# A nanobody against Ribonuclease VapC

The surface that this nanobody covered on Ribonuclease VapC, from a Chloroflexota bacterium, consisted mostly of helices, with a short loop and a mixture of charged and nonpolar side chains. Every structure and outcome here was computed, and none was measured.

Target sequence: MNTYLLDTNIVSGIIRKELAPAQRLRAAIVAEDTVYLSAVVYYECKRGLLKRDANKQMDALEHVSEELAWGDVLRKDWEDAAQSWANRFNAGAPIEDADLLIAVQAKRLNAILVTDNEKDFDGLGISIENWRKAAE

Starting nanobody: DVQLVESGGGLVQPGGSLRLSCAASGDILEIFLMGWYRQAPGKQRELVATIHMFGGTKYADSVKGRFTISRDNAKNTVYLQMNSLRPEDTAVYYCNADVMTADGDDVDYWGQGTLVTVSS

Here is the predicted structure of the unmutated complex.
């Protein structure tokens, strides 16, 4: 049994009906793996869909969100993200706030972060899979 | 080149049960959402229940606790188990599916409908 946390681009692809990540998510659900939807990811997807008034995709997001484990942001996640932000800023390699929060959540949950932006998460000490690529 | 075929409609007494089936056939890569809508005479078509490829379900408030939707992915078939039927459930029931075809097109398909009559 594996634990996954989906980044925003993967969730966006699923609600746009990209076949590879959608079928991979179904395979994880059938395998009884735990798949988290981060509150941060939900927020990013939802605000973008509301901005565009994309009602069909908003319905798809709600369907997906009801099937996934909800990943709340804890105070510890904020603390760990703040530390990682400072480290990255001082090293001249800044990283977006949402990506940091998602990464620290994945680490706390012992989850594989599912993303197609693998380089963005280098050095953060988390396991990564890309569901837009063939596994195996 | 995708068809939805409903079955299981008919005449039933109040308090009775019926099971509707809808089978999808054709050049299908994936079915994202399947569901049932109904239309009574003189009324607008309304959502009854849907089921997503991931297993999530939605129900109209008027049928919660009485109707159960389920899906057999191997057969591309959706079922609606209707229990405790009431005269107000009388309608033509339509199957609907959101399908990715073999050509990669995302198309919304409808069945021809099956009549459910609940006699008082």
């Amino acid at each position: 049994m594996n634990t996954y946390l989906l980044d925003t681009n993967i969730v966006s692809g699923i609600i746009r009906k990209e076949l590879a990540p959608a079928q991979r998510l179904r395979a994880a659900i059938v395998a009884e793996d735990t798949v988290y939807l981060s509150a941060v990811v939900y927020y990013e997807c939802k605000r973008g869909l509301l901005k565009r008034d994309a009602n069909k995709q908003m319905d798809a997001l709600e369907h997906v969100s009801e099937e996934l484990a909800w990943g709340d942001v804890l105070r510890k996640d904020w603390e760990d993200a703040a530390q990682s932000w400072a480290n990255r800023f001082n090293a001249g390699a800044p990283i977006e706030d949402a990506d940091l929060l998602i990464a620290v959540q994945a680490k706390r949950l012992n989850a594989i972060l599912v993303t197609d932006n693998e380089k963005d998460f280098d050095g953060l000490g988390i396991s990564i899979e890309n569901w837009r690529k063939a596994a195996e | 080149d995708v068809q939805l075929v409903e079955s299981g409609g008919g005449l039933v007494q109040p308090g009775g049960s019926l099971r509707l089936s809808c089978a999808a056939s054709g050049d299908i890569l994936e079915i994202f959402l399947m569901g049932w809508y109904r239309q009574a005479p003189g009324k607008q078509r309304e959502l009854v229940a849907t089921i997503h490829m991931f297993g999530g379900t939605k129900y109209a408030d008027s049928v919660k606790g009485r109707f159960t939707i389920s899906r057999d992915n191997a057969k591309n078939t959706v079922y609606l188990q209707m229990n405790s039927l009431r005269p107000e459930d009388t309608a033509v029931y339509y199957c609907n599916a959101d399908v990715m075809t073999a050509d990669g097109d995302d198309v919304d398909y409808w069945g021809q409908g099956t009549l459910v009559t609940v006699s008082s």

Numbering is sequential along each chain, with no antibody scheme. All changes were in the binder, and target residues are labelled as such. Each mutant was compared with the parent sequence, meaning the best design up to that point.

## Phe32Glu + His52Thr + Phe54Val

This mutant was predicted to bind far more weakly, and it could not be placed reliably on the target. In the parent sequence, Phe32 of CDR1 lay against target Lys17. In CDR2, His52 met target His63, and Phe54 rested among target Ile14, Ala22, Leu25, Arg26, Ile29 and Val64. Valine would fill less of that largely nonpolar patch, although removing three rings together left the cause uncertain.

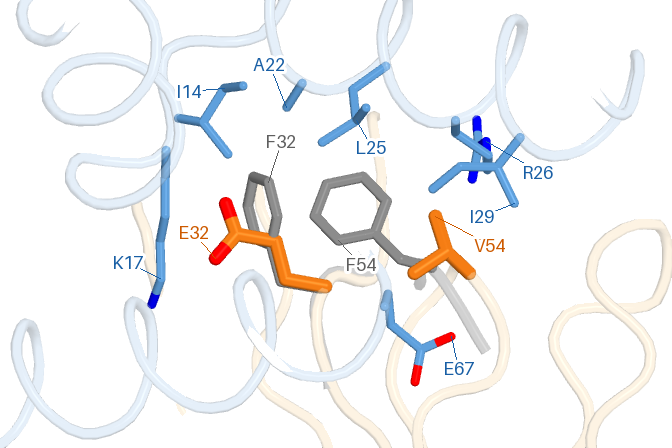
Phe54Val and Phe32Glu laid onto the parent pose near target Lys17, Leu25 and Ile29, with old side chains gray, new ones orange and target residues blue. The close-ups each come from a single predicted structure, whose polar contacts are dashed; only those that persist from model to model count as bonds in the text.

## Glu30Gln + Phe54Leu + Gly55Ala

Predicted affinity decreased sharply, with no trustworthy pose. Glu30 in CDR1 had formed a hydrogen bond with target Gln23 and a salt bridge with target Arg26, and neutral glutamine could preserve only the former. Leucine kept position 54 hydrophobic but lacked the flat ring, while alanine restricted the backbone at Gly55, which had only grazed target Glu67.

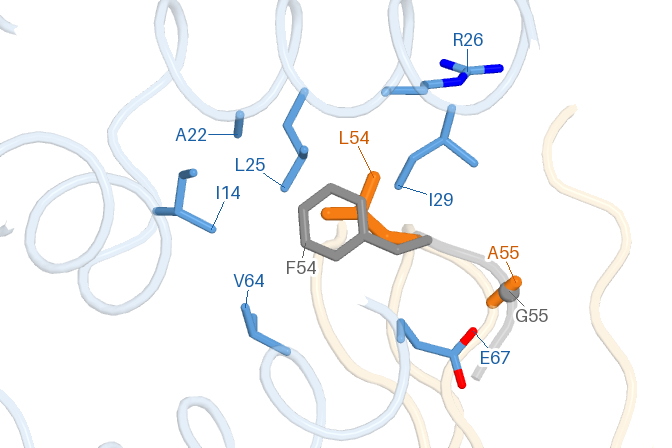
Phe54Leu and Gly55Ala near target Leu25, Ile29 and Glu67.

## Leu29Tyr + Phe32Tyr + Gly56Pro

These changes were computed to be highly unfavorable, and the binder's position became uncertain. Gly56 had made a backbone hydrogen bond to target Glu67, which proline, lacking an amide hydrogen, could not donate. The tyrosines also added bulk and polarity where Leu29 had touched target Leu19 and Phe32 had touched target Lys17.

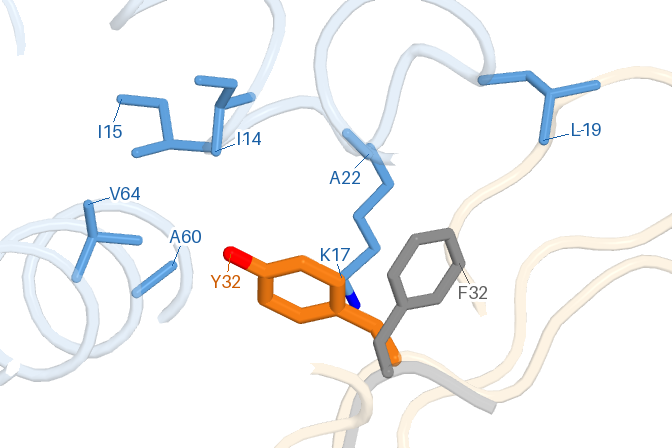
Phe32Tyr near target Lys17, Ala60 and Val64.

## His52Asn + Ala102Glu + Asp103Gly

Predicted affinity increased greatly. Whereas His52 had leaned on target His63, Asn52 formed a hydrogen bond with target Glu67, an amide being a natural partner for a carboxylate. Positions 102 and 103 in CDR3 made no persistent contact before or after.

The surrounding interface also shifted. Phe32 gained target Ala60 and His63, and Met100 gained target Lys17, while Leu29 lost target Leu19 and Phe54 lost target Ile14 and Ala22. The new hydrogen bond plausibly helped, but indirect effects of the CDR3 changes could not be excluded. All three changes entered the parent sequence.

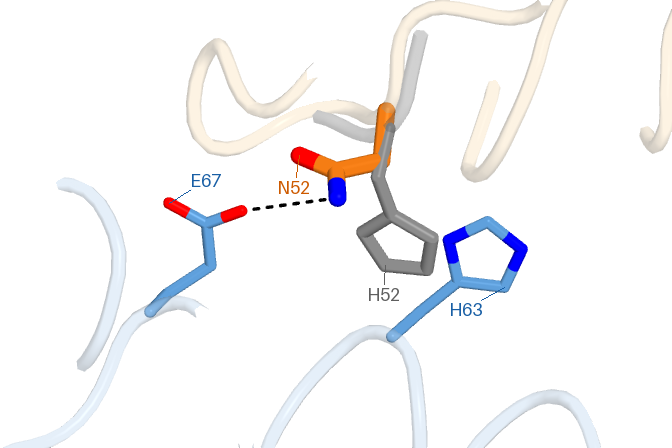
His52Asn beside target His63 and Glu67.

## Phe54Tyr + Met100Leu + Val107Ile

The combination was predicted to impair binding severely and gave no dependable complex. Phe54 had contacted target Leu25, Arg26, Ile29 and Glu67, and Met100 had covered target Lys17 and Leu19. Val107 had no lasting partner. All three changes were conservative, and the contacts did not explain the loss.

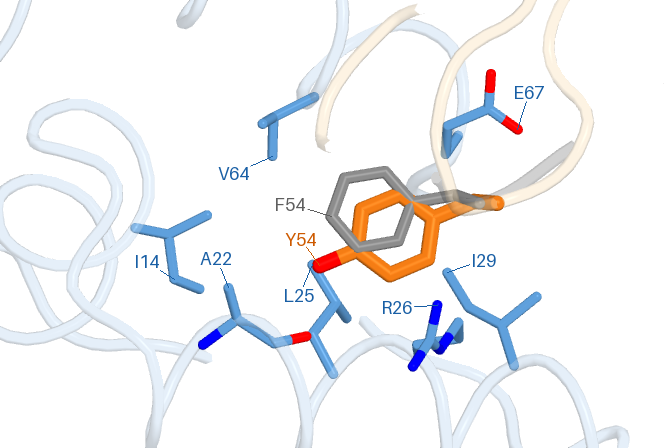
Phe54Tyr laid onto the parent pose among target Leu25, Arg26 and Ile29.

## Gly104Ile + Asp106Glu + Asp108Gly

Predicted binding was much weaker, and the pose was unresolved. In CDR3, Asp106 had formed salt bridges with target Lys17 and Lys56, and Asp108 with target Lys56. One carboxylate was now extended and the other removed, which may have spoiled this charge pairing. Isoleucine might also have crowded target Arg16, Lys17 and Glu18, which Gly104 had just brushed.

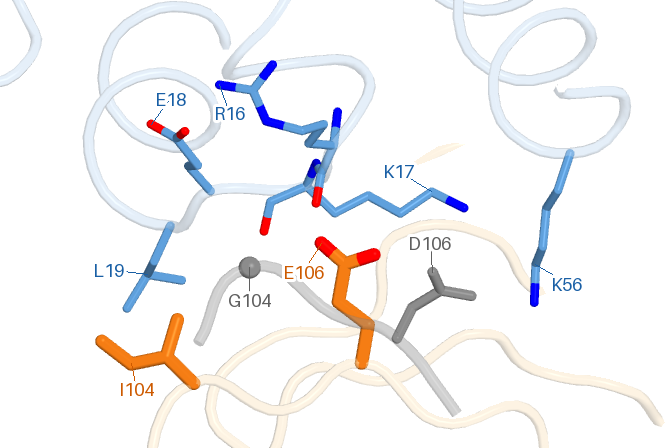
Asp106Glu and Gly104Ile laid onto the parent pose near target Arg16, Lys17 and Lys56.

## Leu29Pro + Phe54Tyr + Met100Leu

This set was predicted to be beneficial. Tyr54 kept the ring's contacts and added a hydrogen bond to the backbone of target Ala22, a bond that the phenylalanine side chain could not make. Leu100 still covered target Lys17 and Leu19 and also reached target Ala22. Leu29 had skimmed target Gln23, whereas Pro29 had no stable contact.

Elsewhere, Thr101 gained a backbone-to-backbone hydrogen bond with target Lys17, and Asp98 gained packing against that lysine and a salt bridge with target Lys56. Contacts were lost between Glu30 and target Leu19, Phe32 and target His63, and Asp106 and target Lys17.

Phe54Tyr and Met100Leu had fared badly alongside Val107Ile, so their effect depended on context. Proline may have helped shape CDR1, or Ile107 may have disturbed CDR3. This mutant became the parent sequence.

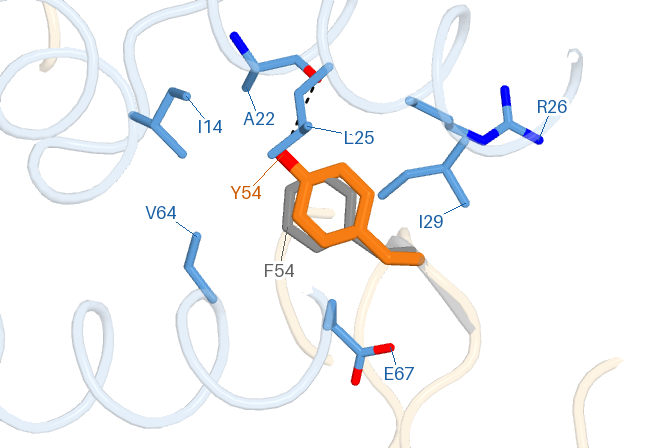
Phe54Tyr among target Ala22, Leu25, Arg26 and Ile29.

## Asn52Phe + Leu100Trp + Gly104Arg

A large decrease in affinity was predicted, with no credible pose. Phenylalanine could not replace the hydrogen bond from Asn52 to target Glu67. Tryptophan may have been too large for the site of Leu100, and Arg104 brought positive charge toward target Arg16 and Lys17.

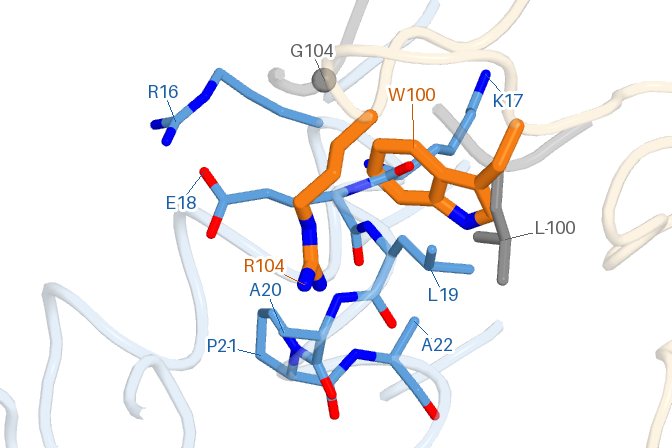
Leu100Trp and Gly104Arg laid onto the parent pose near target Arg16, Lys17 and Leu19.

## Phe32Tyr + Met53Leu + Asp108Tyr

The mutant was computed to be strongly unfavorable and had no well-defined placement. Phe32 had nestled against target Lys17, Ala60 and Val64, where a hydroxyl might have lacked room. Branched leucine may have fitted target Ala22 and Arg26 less well than flexible Met53 in CDR2. Tyr108 removed a charged partner of target Lys56.

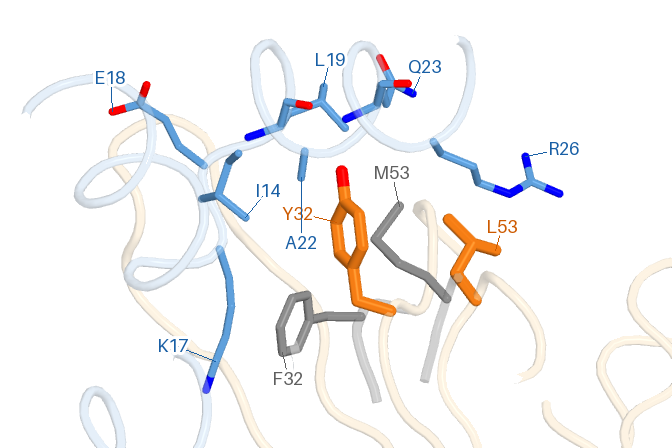
Phe32Tyr and Met53Leu laid onto the parent pose near target Lys17, Ala22 and Arg26.

## Glu30Phe + Lys58Asn + Glu102Arg

Predicted binding became far weaker, leaving the complex in doubt. Phenylalanine could not reproduce the hydrogen bond from Glu30 to target Gln23. Lys58 in CDR2 had lain along target His63 and paired with target Glu66, and asparagine lacked both its reach and its charge. Glu102, whose charge was reversed, had made only marginal contact with target Glu18 and Leu19.

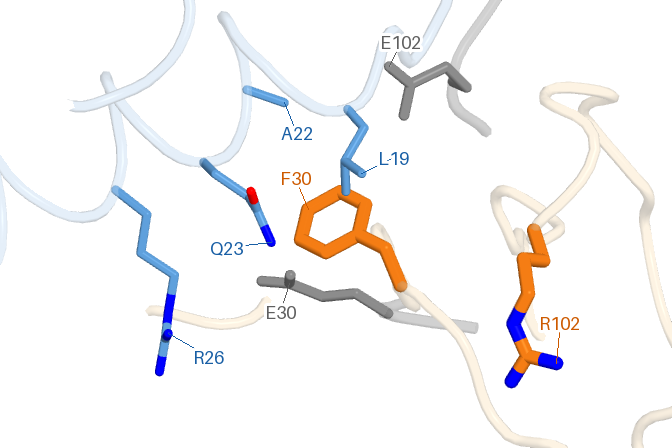
Glu30Phe and Glu102Arg laid onto the parent pose near target Leu19, Gln23 and Arg26.

## Lys58Arg + Gly104Ile + Asp106Ser

These changes were predicted to be severely deleterious, and no reliable pose emerged. Arginine retained the charge that suited target Glu66, though in a different shape. Serine gave up the salt bridge from Asp106 to target Lys56, and isoleucine again replaced a glycine that may have given CDR3 useful flexibility.

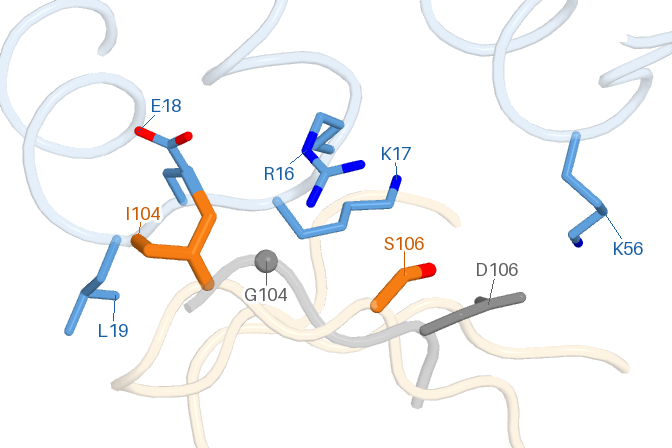
Gly104Ile and Asp106Ser near target Arg16, Lys17 and Lys56.

## Met53Ser + Gly56Lys + Gly104Phe

Predicted affinity decreased steeply, and the binder adopted a different pose. Ser53 had no lasting contact, whereas Met53 had touched target Ala22 and Arg26. Binder position 56 exchanged its backbone bond to target Glu67 for a salt bridge with target Asp53. Phe104 settled against target Ser12, Ile15, Cys45 and Leu49. These new contacts apparently did not compensate for the original interface.

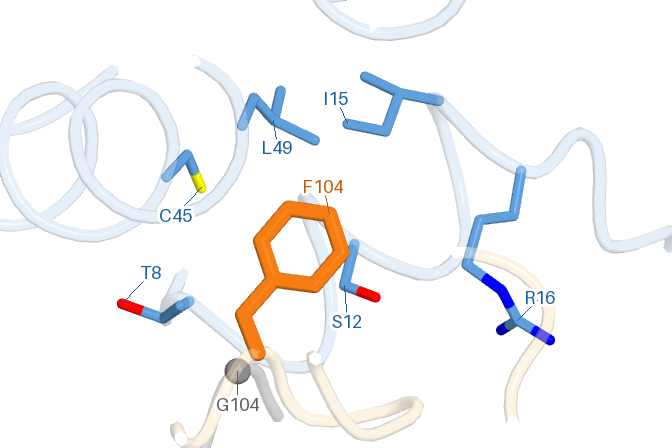
Gly104Phe near target Ser12, Ile15, Cys45 and Leu49, with the old binder laid onto the new pose.

## Asp98Ser + Leu100Gly + Asp106Glu

This combination was predicted to impair binding greatly, without a convincing pose. Serine removed the charge with which Asp98 had paired with target Lys17 and Lys56. Glycine stripped away the side chain covering target Lys17, Leu19 and Ala22. Glu106 remained acidic, but its extra length may have suited target Lys56 less well.

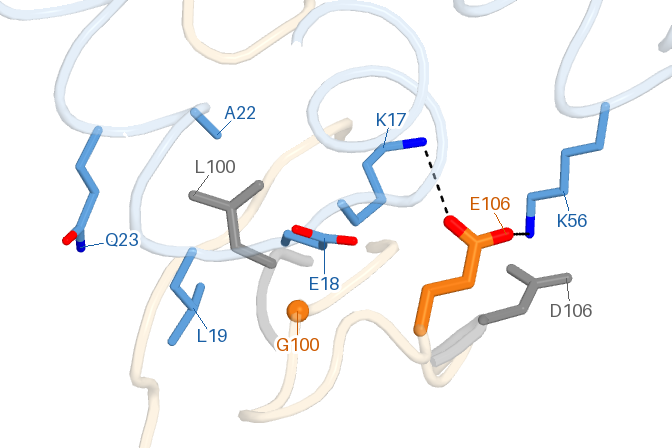
Leu100Gly and Asp106Glu near target Lys17, Leu19 and Lys56.

## Asp98Gly + Thr101Pro + Glu102Leu

The computed effect was very unfavorable, and the binding mode was undetermined. The salt bridges of Asp98 were again sacrificed. Thr101 had formed backbone hydrogen bonds with the backbone of target Lys17 and Leu19, a pairing that proline would probably disrupt. Leucine replaced Glu102 at the fringe of the interface.

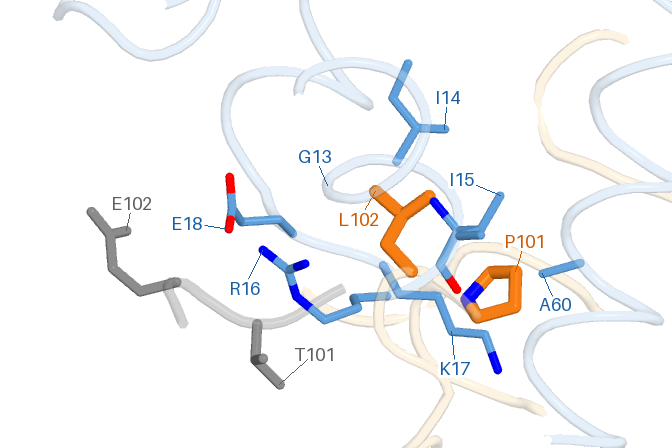
Glu102Leu and Thr101Pro laid onto the parent pose near target Arg16, Lys17 and Glu18.

## Pro29Arg + Leu33Ile + Leu100Met

Predicted binding was substantially weaker. Unlike proline, Arg29 reached target Leu19, but Ile33 in CDR1 lost the contact of Leu33 with target His63, and Met100 retained only target Leu19. Glu30 and Phe32 also gained target Leu19, and Met53 gained target Gln23. Meanwhile, Phe32 left target Ala60 and Val64, and Asn52 lost its bond to target Glu67. The binder seemed to have traded its hold on one helix for less useful contacts.

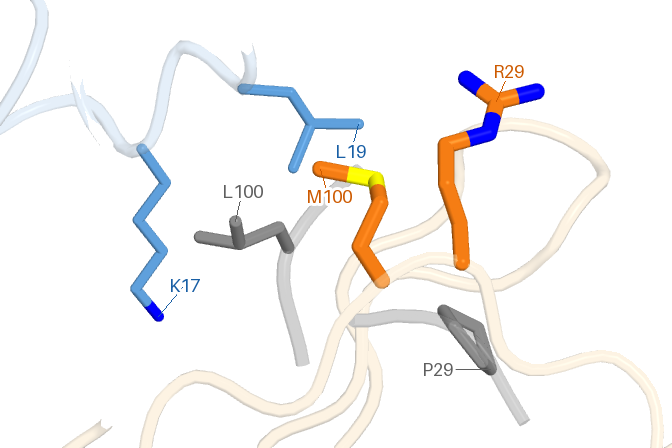
Leu100Met and Pro29Arg near target Lys17 and Leu19, with the old binder laid onto the new pose.

## What the target wants from a binder

The best design carried Leu29Pro + His52Asn + Phe54Tyr + Met100Leu + Ala102Glu + Asp103Gly. Its predicted binding was far stronger than that of the starting nanobody, and its interface was modelled with confidence.

Final nanobody: DVQLVESGGGLVQPGGSLRLSCAASGDIPEIFLMGWYRQAPGKQRELVATINMYGGTKYADSVKGRFTISRDNAKNTVYLQMNSLRPEDTAVYYCNADVLTEGGDDVDYWGQGTLVTVSS

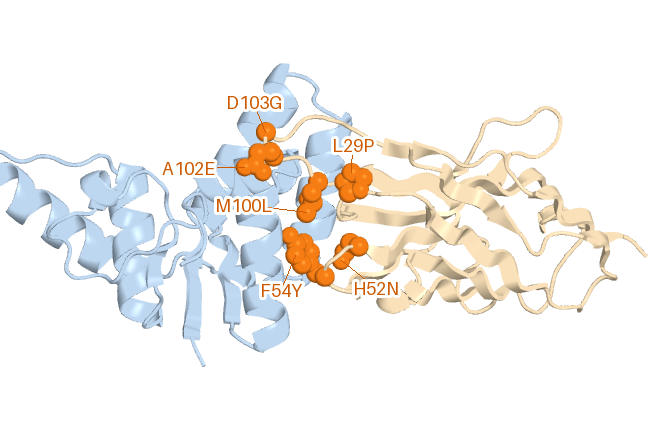
The whole final complex, with the target pale blue, the binder pale orange and side chains differing from the start shown as orange spheres.

Because changes came in groups, individual preferences remained inferences. The predictions favored an aromatic ring at binder position 54 against target Leu25, Arg26 and Ile29, with tyrosine also bonding to target Ala22 in the right context. Phe32, Leu33, Met53 and Leu100 supplied further packing.

Around these, the predictions favored matched polar groups: Glu30 for target Gln23, Asn52 and the Gly56 backbone for target Glu67, and Lys58 for target Glu66. In CDR3, they favored aspartates at 98, 106 and 108 facing target Lys56, with Asp98 and the Thr101 backbone also holding target Lys17.

They argued against removing those acids, shrinking the side chains at 54 or 100, adding a hydroxyl to Phe32, putting bulk at Gly104, or placing proline at 56 or 101, where the backbone itself bonded to the target.